The target is a predicted transcriptional regulator from Eubacteriales, possibly a single domain of it.

Target sequence (residues written without a prefix): MDLQTLLDSRKITKYHLSKISGVPKTTVMDICSGKSSLHKCSAKTVQQLARALDCTMEDIMELGGIPAKPVRKRFSC

Starting antibody Fv (heavy chain H: and light chain L:, each numbered sequentially): VH: EVQLVQSGAEVKKPGESLKISCKGSGYNSIYNVIGWVRQMPGKGLEWMGFIHLDDGFINYAPSFQGQVTISADKSISTAYLQWSSLKASDTAMYYCARGGTGFRGKNSGSWGQGTLVTVSS VL: DIQMTQSPSSLSASVGDRVTITCRASQSVGTFLAWYQQKPGKAPKLLIYAASYLDSGVPSRFSGSGSGTDFTLTISSLQPEDFATYYCQQYLNLVDTFGQGTKVEIK

Folding the sequences together gives this model.
Amino acid sequence: MDLQTLLDSRKITKYHLSKISGVPKTTVMDICSGKSSLHKCSAKTVQQLARALDCTMEDIMELGGIPAKPVRKRFSC
Amino acid sequence: EVQLVQSGAEVKKPGESLKISCKGSGYNSIYNVIGWVRQMPGKGLEWMGFIHLDDGFINYAPSFQGQVTISADKSISTAYLQWSSLKASDTAMYYCARGGTGFRGKNSGSWGQGTLVTVSS
Amino acid sequence: DIQMTQSPSSLSASVGDRVTITCRASQSVGTFLAWYQQKPGKAPKLLIYAASYLDSGVPSRFSGSGSGTDFTLTISSLQPEDFATYYCQQYLNLVDTFGQGTKVEIK
């Protein structure tokens, strides 16, 4: 399961997640597209996502355990 | 705990307008998704669409697009379902439900009590 | 849209019976599948989410299994309070769909 799938099942947009988490929209979009890996995100970013999605930081890191789509060079959060 | 309280039953004639409500209590969060579900007499459940209470984002199921209006007033934590011109086929029970939470993509465990809408000539 | 087909549409059973209800999706929904119980005049009650996780307070005689397109709700030993209609729901995407329901009646 990836972050985008979780958002869709919760009926949350990337813009909404950015707003409620405080994580920059571009960071959320890059994670969902596979341009950025959750494993490379700061602890702060992981914590913000976890709180917004009502889950643990460990749960967020599990999303990053799914292989990223081989599309582009990845970016750090 | 989140509780959803819906407005009372309605008896209407075809062509009349109607707005029913779903008020959330037990929370004061900017993160709330409220979905609407129709159940026609003796029939199953039908997803109609959802709204974000905080920013007003709306998504309609295709068969309900243009048939109803979903709206909200976040100052009172209330979502609305509205018809400009009711039809007899709009006779149904209407439920609101809070969107899912938790990591596993948990679906909603919180539903309103339902609003029965009866449309007859 | 993803269509959900339940079977059977209805069944008759006795207290103590094992009851199995199936749900098939027209395309894969992963594990984004919920099961609900509804009694007449009442709102649906969530039983199972993510295909196999019991909601809080749901008796352990209820279990869910499956992934992708084929899902099963099992009641291991039917109790008097379990006579109701059961619905599956996929919630993979922004537009949910429900199965048509399975009515469980007393024999």
């Amino acid at each position: 399961m990836d972050l985008q799938t979780l958002l869709d099942s919760r009926k949350i947009t990337k813009y909404h997640l950015s707003k409620i988490s405080g994580v920059p929209k571009t960071t959320v979009m890059d994670i969902c597209s596979g341009k950025s890996s959750l494993h490379k995100c700061s602890a702060k970013t992981v914590q913000q996502l976890a709180r917004a999605l009502d889950c643990t930081m460990e749960d967020i890191m599990e999303l990053g355990g799914i292989p990223a789509k081989p599309v582009r060079k990845r970016f750090s959060c | 705990e989140v509780q959803l309280v819906q407005s009372g039953a309605e008896v209407k004639k075809p062509g009349e307008s109607l707005k029913i409500s779903c008020k959330g209590s037990g929370y004061n969060s900017i993160y709330n998704v409220i979905g609407w579900v129709r159940q026609m007499p003796g029939k199953g459940l039908e997803w109609m669409g959802f709204i974000h209470l905080d920013d007003g984002f709306i998504n309609y199921a295709p068969s309900f697009q243009g048939q109803v209006t979903i709206s909200a007033d976040k100052s009172i934590s209330t979502a609305y379902l509205q018809w400009s011109s009711l039809k007899a086929s709009d006779t149904a029970m209407y439920y609101c439900a809070r969107g899912g939470t938790g990591f596993r993509g948990k679906n909603s465990g919180s539903w309103g009590q339902g609003t029965l809408v009866t449309v007859s000539s | 849209d993803i269509q959900m087909t339940q079977s059977p549409s209805s069944l008759s059973a006795s207290v103590g019976d094992r009851v199995t209800i199936t749900c098939r999706a027209s395309q894969s929904v992963g594990t984004f599948l919920a099961w609900y119980q509804q009694k007449p005049g009442k709102a649906p009650k969530l039983l199972i989410y993510a295909a196999s996780y019991l909601d809080s307070g749901v008796p352990s005689r209820f279990s869910g299994s499956g992934s992708g397109t084929d899902f099963t709700l099992t009641i291991s030993s039917l109790q008097p309070e379990d006579f109701a209609t059961y619905y599956c729901q996929q919630y993979l995407n922004l537009v949910d769909t429900f199965g048509q329901g399975t009515k469980v009646e007393i024999k």

All structures and effects described here are computed rather than measured, and real binding may differ.

## Step 1: H:Asp54 and L:Asn93

With glutamine in place of H:Asp54 and aspartate in place of L:Asn93, predicted affinity sinks far below that of the reference, the starting design. In the reference, H:Asp54 in CDR-H2 hydrogen-bonds to His16, and L:Asn93 in CDR-L3 makes a backbone hydrogen bond to Lys11. The variant has no reliable pose, so neither edit can be singled out.

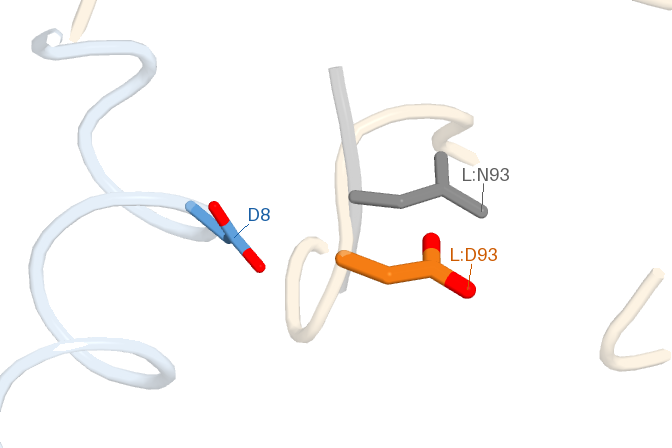
Aspartate in place of L:Asn93 near Asp8, with the old side chain gray, the new one orange and the target's residues blue. Throughout, dashed lines are the polar contacts of just the one model drawn; the description keeps to bonds found in a majority of the models.

## Step 2: H:Gly102 and L:Leu94

With glutamine in place of H:Gly102 and aspartate in place of L:Leu94, modelled binding seems far weaker, and the pose becomes uncertain. The glycine, in CDR-H3, bonds to Arg10 through its backbone and may have no room for a side chain. The leucine packs against Asp8 and Lys11, so aspartate there could face a like charge.

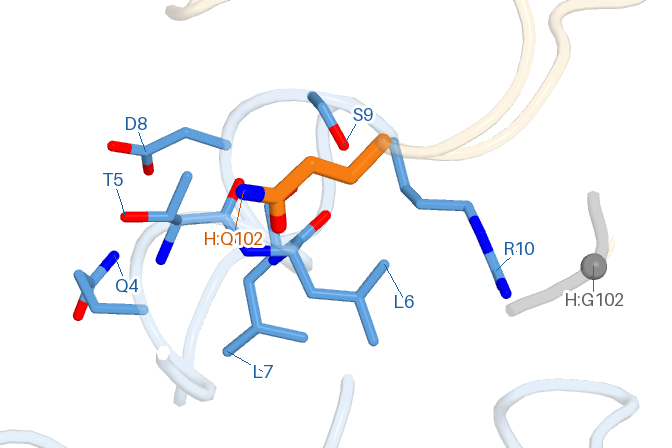
Glutamine in place of H:Gly102, laid onto the earlier pose beside Gln4 through Arg10.

## Step 3: H:Arg104 and L:Asp96

Tyrosine in place of H:Arg104 and glutamine in place of L:Asp96 are expected to weaken the complex greatly. The arginine forms a salt bridge with Glu62, and the aspartate forms one with Lys11. Neutral replacements cannot keep either charge pair, which may be why no dependable pose emerges.

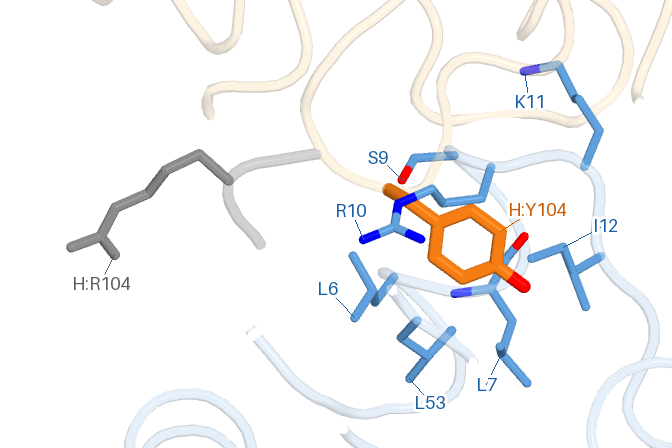
Tyrosine in place of H:Arg104, laid onto the earlier pose with Leu6, Arg10, Lys11 and Leu53.

## Step 4: H:Phe103 and L:Leu94

Tyrosine in place of H:Phe103 and valine in place of L:Leu94 render the modelled binder less sticky. The pose shifts, and the CDR-H3 ring leaves Asp59 for Ile12 and Ile20. Valine keeps Lys11, trades Asp8 for Arg10 and bonds backbone to backbone with Ser9. New contacts evidently do not guarantee a better fit.

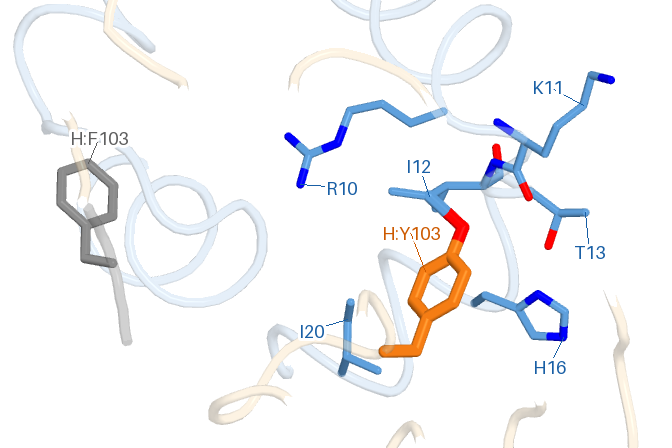
Tyrosine in place of H:Phe103 near Ile12, His16 and Ile20, with the old binder laid onto the new pose.

## Step 5: H:Tyr31 and H:Phe103

Checked in silico, histidine in place of H:Tyr31 with methionine in place of H:Phe103 looks like a wash. In a shifted pose, the histidine, in CDR-H1, keeps tyrosine's packing on Ile12, His16 and Ile20 and adds a hydrogen bond to His16. Flexible methionine reaches Leu6, Cys55 and Leu63 as well as Asp59. The reference stays.

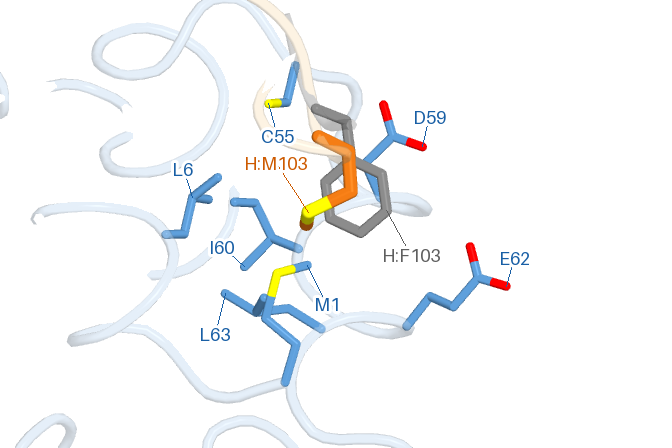
Methionine in place of H:Phe103 among Leu6, Cys55, Asp59 and Leu63.

## Step 6: H:Asp55 and L:Leu92

The variant with arginine in place of H:Asp55 and serine in place of L:Leu92 shows poorer predicted binding and no settled pose. The aspartate only grazes His16 and Lys19, as the leucine does Thr5, Asp8 and Ser9. Even so, a positive charge near Lys19 could be repelled.

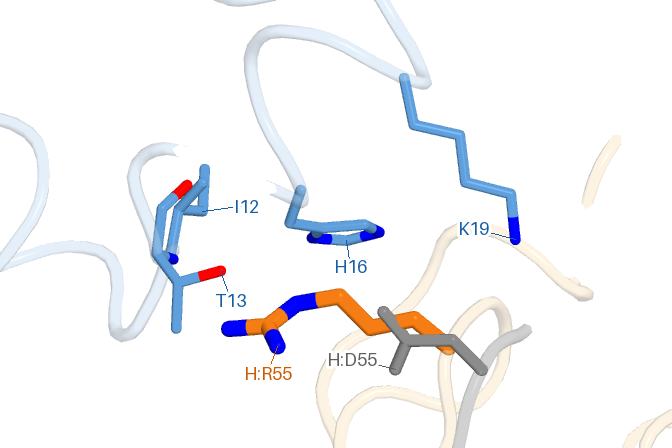
Arginine in place of H:Asp55, laid onto the earlier pose near His16 and Lys19.

## Step 7: H:Phe57 and H:Phe103

With glycine in place of H:Phe57 and leucine in place of H:Phe103, computed affinity falls far below the reference. The original rings rest on Thr13 and Asp59, respectively. Glycine removes the first ring and may loosen CDR-H2, though the variant's placement is too uncertain to confirm this.

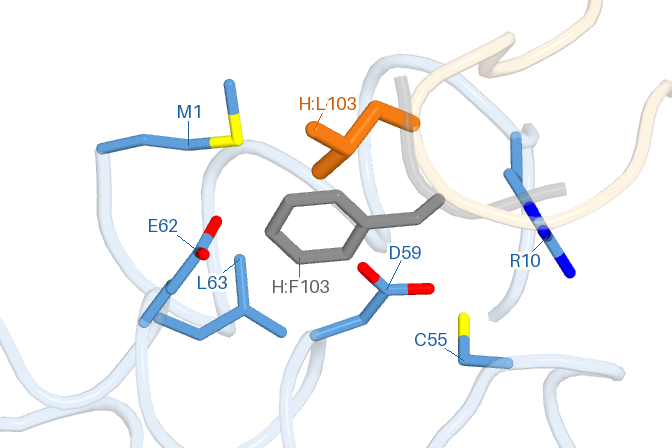
Leucine in place of H:Phe103 with Met1, Cys55, Asp59 and Leu63.

## Step 8: H:Phe50 and H:Asp54

With isoleucine in place of H:Phe50 and serine in place of H:Asp54, predicted binding seems much weaker, and no trustworthy pose remains. The CDR-H2 phenylalanine packs against Lys11, whose long aliphatic stem suits a flat ring. Isoleucine may cover it less well, while serine may be too short to reach His16.

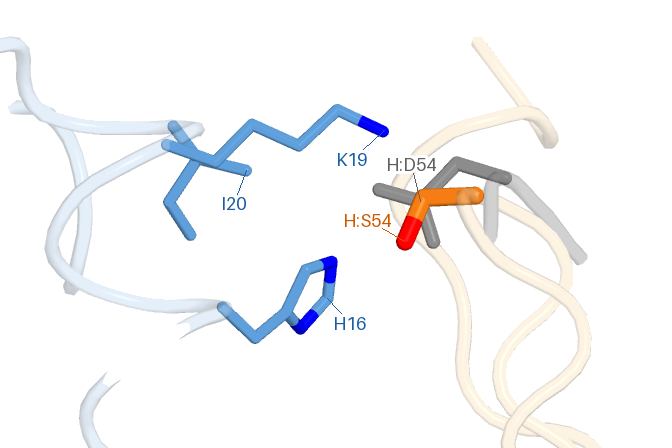
Serine in place of H:Asp54, laid onto the earlier pose near His16, Lys19 and Ile20.

## Step 9: H:Phe103 and L:Asn93

Leucine in place of H:Phe103 and threonine in place of L:Asn93 are expected to leave the complex about as strong as the reference, which stays. Leucine packs on Met1, Leu6, Cys55 and Asp59, and threonine preserves the backbone bond to Lys11. Since leucine is tolerated here, the loss in step 7 probably owes more to removing H:Phe57.

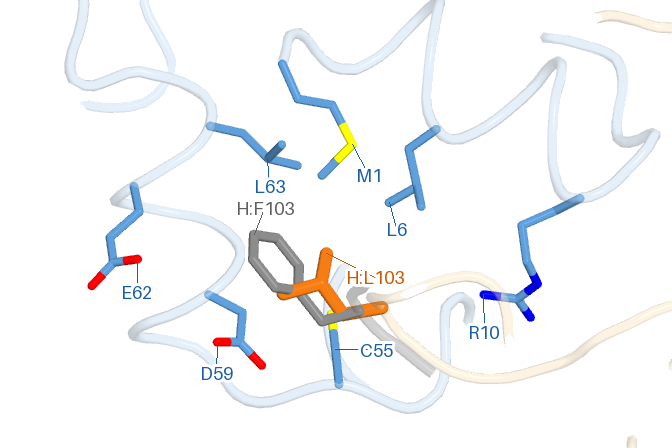
Leucine in place of H:Phe103 among Met1, Leu6, Cys55 and Asp59.

## Step 10: H:Phe50 and L:Leu92

Lysine in place of H:Phe50 and glutamate in place of L:Leu92 make the binder less sticky in the prediction. The pose is unresolved, but both edits risk pairing like charges: lysine where the ring meets Lys11, and glutamate where leucine brushes Asp8.

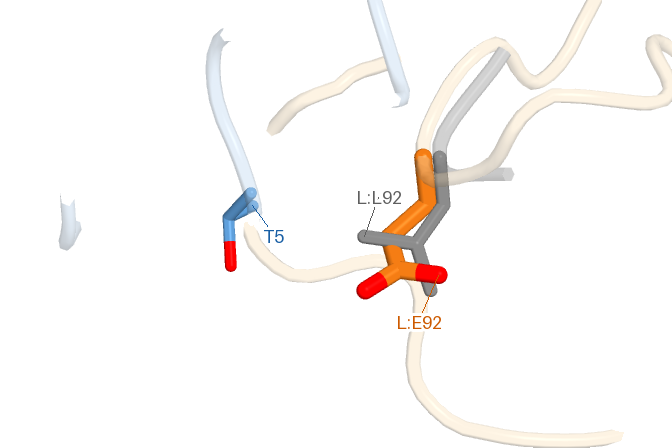
Glutamate in place of L:Leu92, laid onto the earlier pose near Thr5.

## Step 11: H:Val33 and H:Phe50

In silico, glutamine in place of H:Val33 with glutamate in place of H:Phe50 looks like a major downgrade, without a credible pose. Both original residues pack on Lys11. Glutamate might seem a natural partner for lysine, but L:Asp96 already supplies that charge, and these positions probably serve as nonpolar walls.

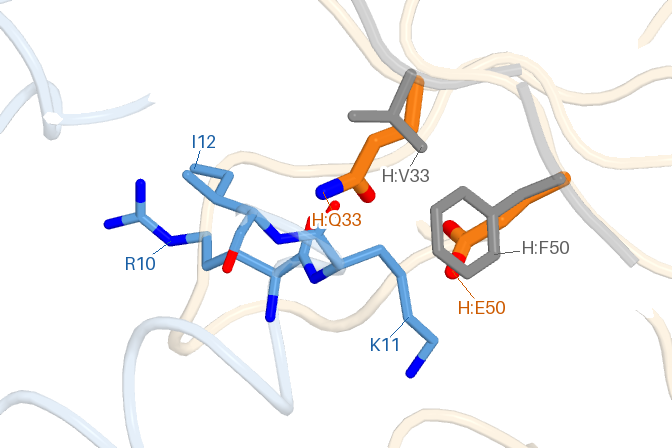
Glutamine in place of H:Val33 and glutamate in place of H:Phe50, laid onto the earlier pose beside Arg10, Lys11 and Ile12.

## Step 12: H:Ile30 and L:Phe32

The variant with asparagine in place of H:Ile30 and leucine in place of L:Phe32 shows better predicted binding and becomes the reference. Asparagine gives up isoleucine's packing on Ile20 and finds no lasting partner. Leucine, in CDR-L1, keeps Met1 and Ser9 but loses Thr5. The gain may arise elsewhere, as H:Trp47 now packs on Lys11 and H:Asp55 forms a salt bridge with Lys19.

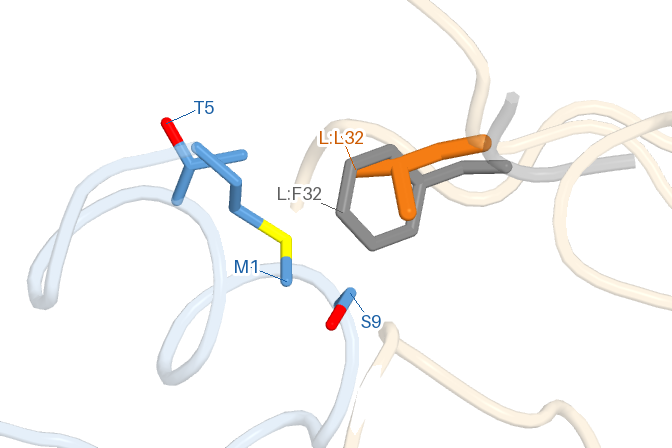
Leucine in place of L:Phe32 beside Met1, Thr5 and Ser9.

## Step 13: H:Val33 and H:Phe50

With glutamate in place of H:Val33 and tryptophan in place of H:Phe50, predicted affinity drops far below the new reference. Both positions that pack on Lys11 change, and the binder cannot be placed reliably. Burying an acid may be costly, or the larger ring may crowd the lysine.

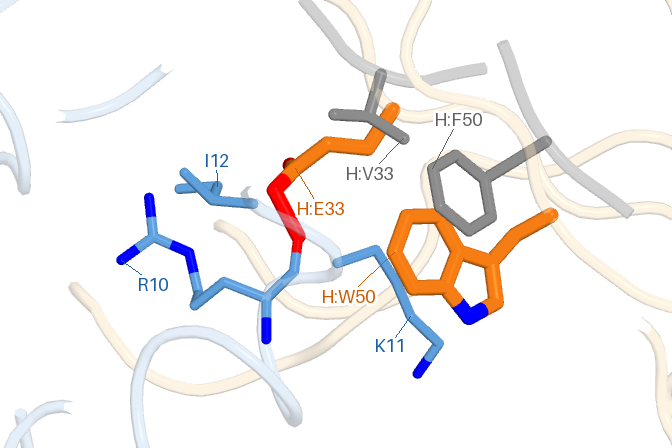
Glutamate in place of H:Val33 and tryptophan in place of H:Phe50 with Arg10, Lys11 and Ile12.

## Step 14: H:Phe50 and L:Leu92

With leucine in place of H:Phe50 and isoleucine in place of L:Leu92, modelled binding seems weaker than for the reference. Leucine still packs on Lys11, and isoleucine remains peripheral. H:Asn30 and L:Tyr91 gain hydrogen bonds to Arg51 and Lys11, respectively, but the H:Trp47 packing and H:Asp55 salt bridge disappear. Even a nonpolar substitute may fit Lys11 less well than phenylalanine.

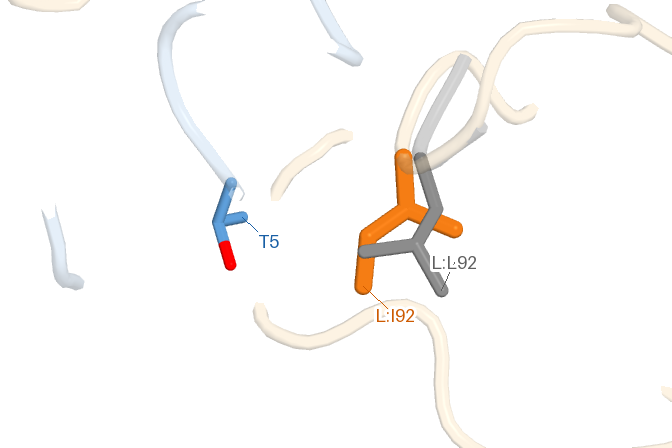
Isoleucine in place of L:Leu92 near Thr5.

## Step 15: H:His52 and L:Leu92

Asparagine in place of H:His52 and valine in place of L:Leu92 are expected to strengthen the complex, and both enter the reference. Asparagine keeps histidine's hydrogen bond to the Lys11 backbone but lets go of His16, while valine still only skims the target. H:Asp55 gains packing on His16, H:Phe57 on Lys11 and H:Phe103 on Met1. Meanwhile H:Tyr31 leaves His16, H:Asp54 loses its bond to it, and H:Trp47 leaves Lys11. The smaller side chains may let the loops settle differently, but neither edit is isolated.

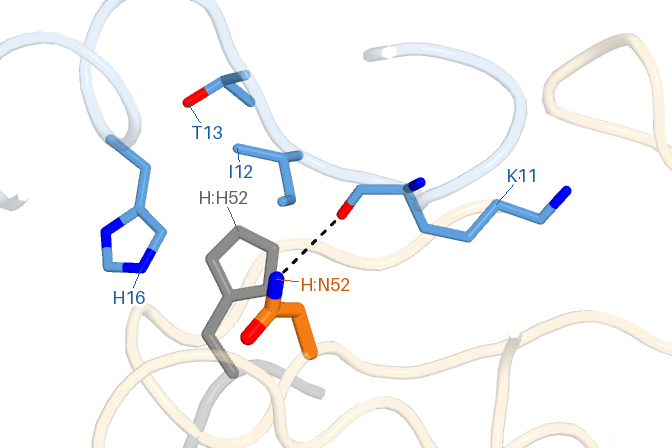
Asparagine in place of H:His52 beside Lys11, Thr13 and His16.

## Step 16: H:Tyr31 and H:Phe103

Phenylalanine in place of H:Tyr31 and tyrosine in place of H:Phe103 leave the modelled binder about as sticky as the reference, which stays. H:Phe31 loses tyrosine's bond to the Leu53 backbone, keeps packing on Ile12 and Leu53, and adds Arg10. H:Tyr103 retains Met1, Cys55, Asp59 and Leu63, so the loss in step 4 may reflect the valine edit or the earlier background.

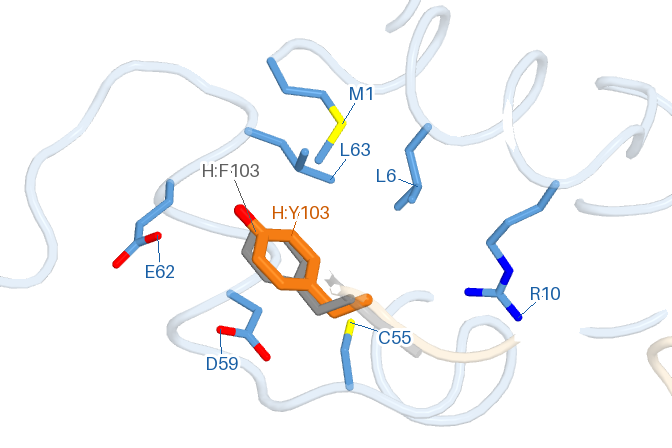
Tyrosine in place of H:Phe103 among Met1, Cys55, Asp59 and Leu63.

## Step 17: H:Tyr31 and L:Leu32

Checked in silico, isoleucine in place of H:Tyr31 with glutamine in place of L:Leu32 looks like an upgrade, and both are kept. Isoleucine covers Ile12 and Leu53 without the hydroxyl's hydrogen bond. Glutamine keeps leucine's contact with Met1, and its amide adds bonds to Ser9 and Arg10. H:Asn30 also bonds to the Arg51 backbone, and the H:Phe103 backbone to Arg10. This polar network plausibly contributes, though the edits share the credit.

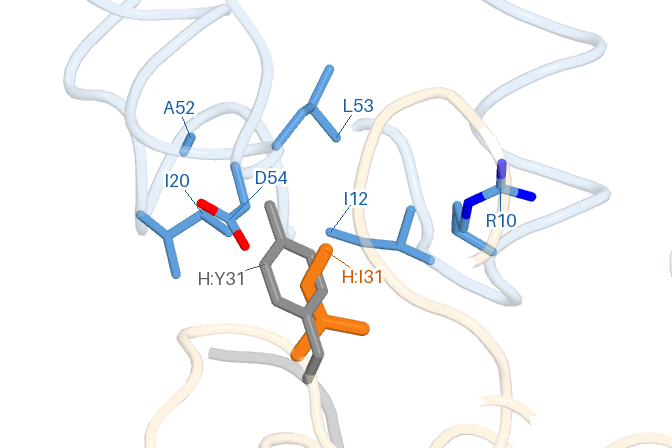
Isoleucine in place of H:Tyr31 near Arg10, Ile12 and Leu53.

## What the predictions favor

The best design is the one from step 17, predicted to bind far better than the start and with a confidently modelled interface. It carries H:Asn30, H:Ile31, H:Asn52, L:Gln32 and L:Val92.

Final sequence: VH: EVQLVQSGAEVKKPGESLKISCKGSGYNSNINVIGWVRQMPGKGLEWMGFINLDDGFINYAPSFQGQVTISADKSISTAYLQWSSLKASDTAMYYCARGGTGFRGKNSGSWGQGTLVTVSS VL: DIQMTQSPSSLSASVGDRVTITCRASQSVGTQLAWYQQKPGKAPKLLIYAASYLDSGVPSRFSGSGSGTDFTLTISSLQPEDFATYYCQQYVNLVDTFGQGTKVEIK

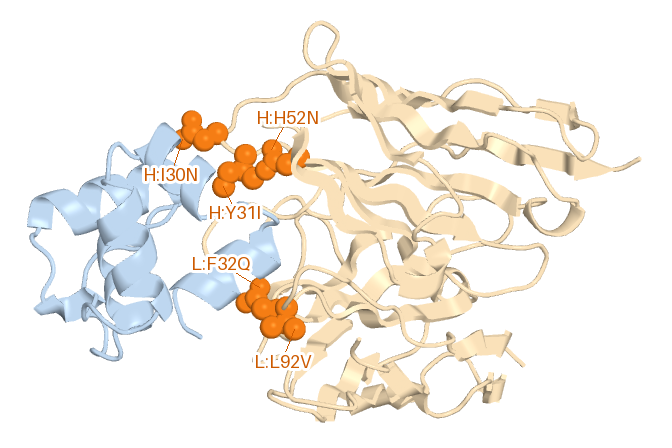
The whole final complex, with the target pale blue, the binder pale orange and side chains that differ from the start as orange spheres.

The predictions favor a binder built around Lys11. H:Val33, H:Phe50, H:Phe57 and L:Leu94 provide nonpolar packing, L:Asp96 provides the countercharge, and H:Asn52 and the L:Asn93 backbone add hydrogen bonds. Next to it, Ser9 and Arg10 suit polar partners: the amide of L:Gln32 and the backbones of L:Tyr91, H:Gly102 and H:Phe103.

Farther out, the models favor a hydrophobic side chain at H:31 against Ile12 and Leu53, asparagine at H:30 by Arg51, and aspartates at H:54 and H:55 beside His16. H:103 accepts several sizeable, largely nonpolar residues against the surface around Cys55 and Asp59.

The edits to avoid, bearing in mind that all were tested in pairs, are those that replace H:Phe50, put polar or charged groups in the walls around Lys11, strip H:Phe57, enlarge H:Gly102, or remove the charges of H:Asp54, H:Asp55, H:Arg104 and L:Asp96.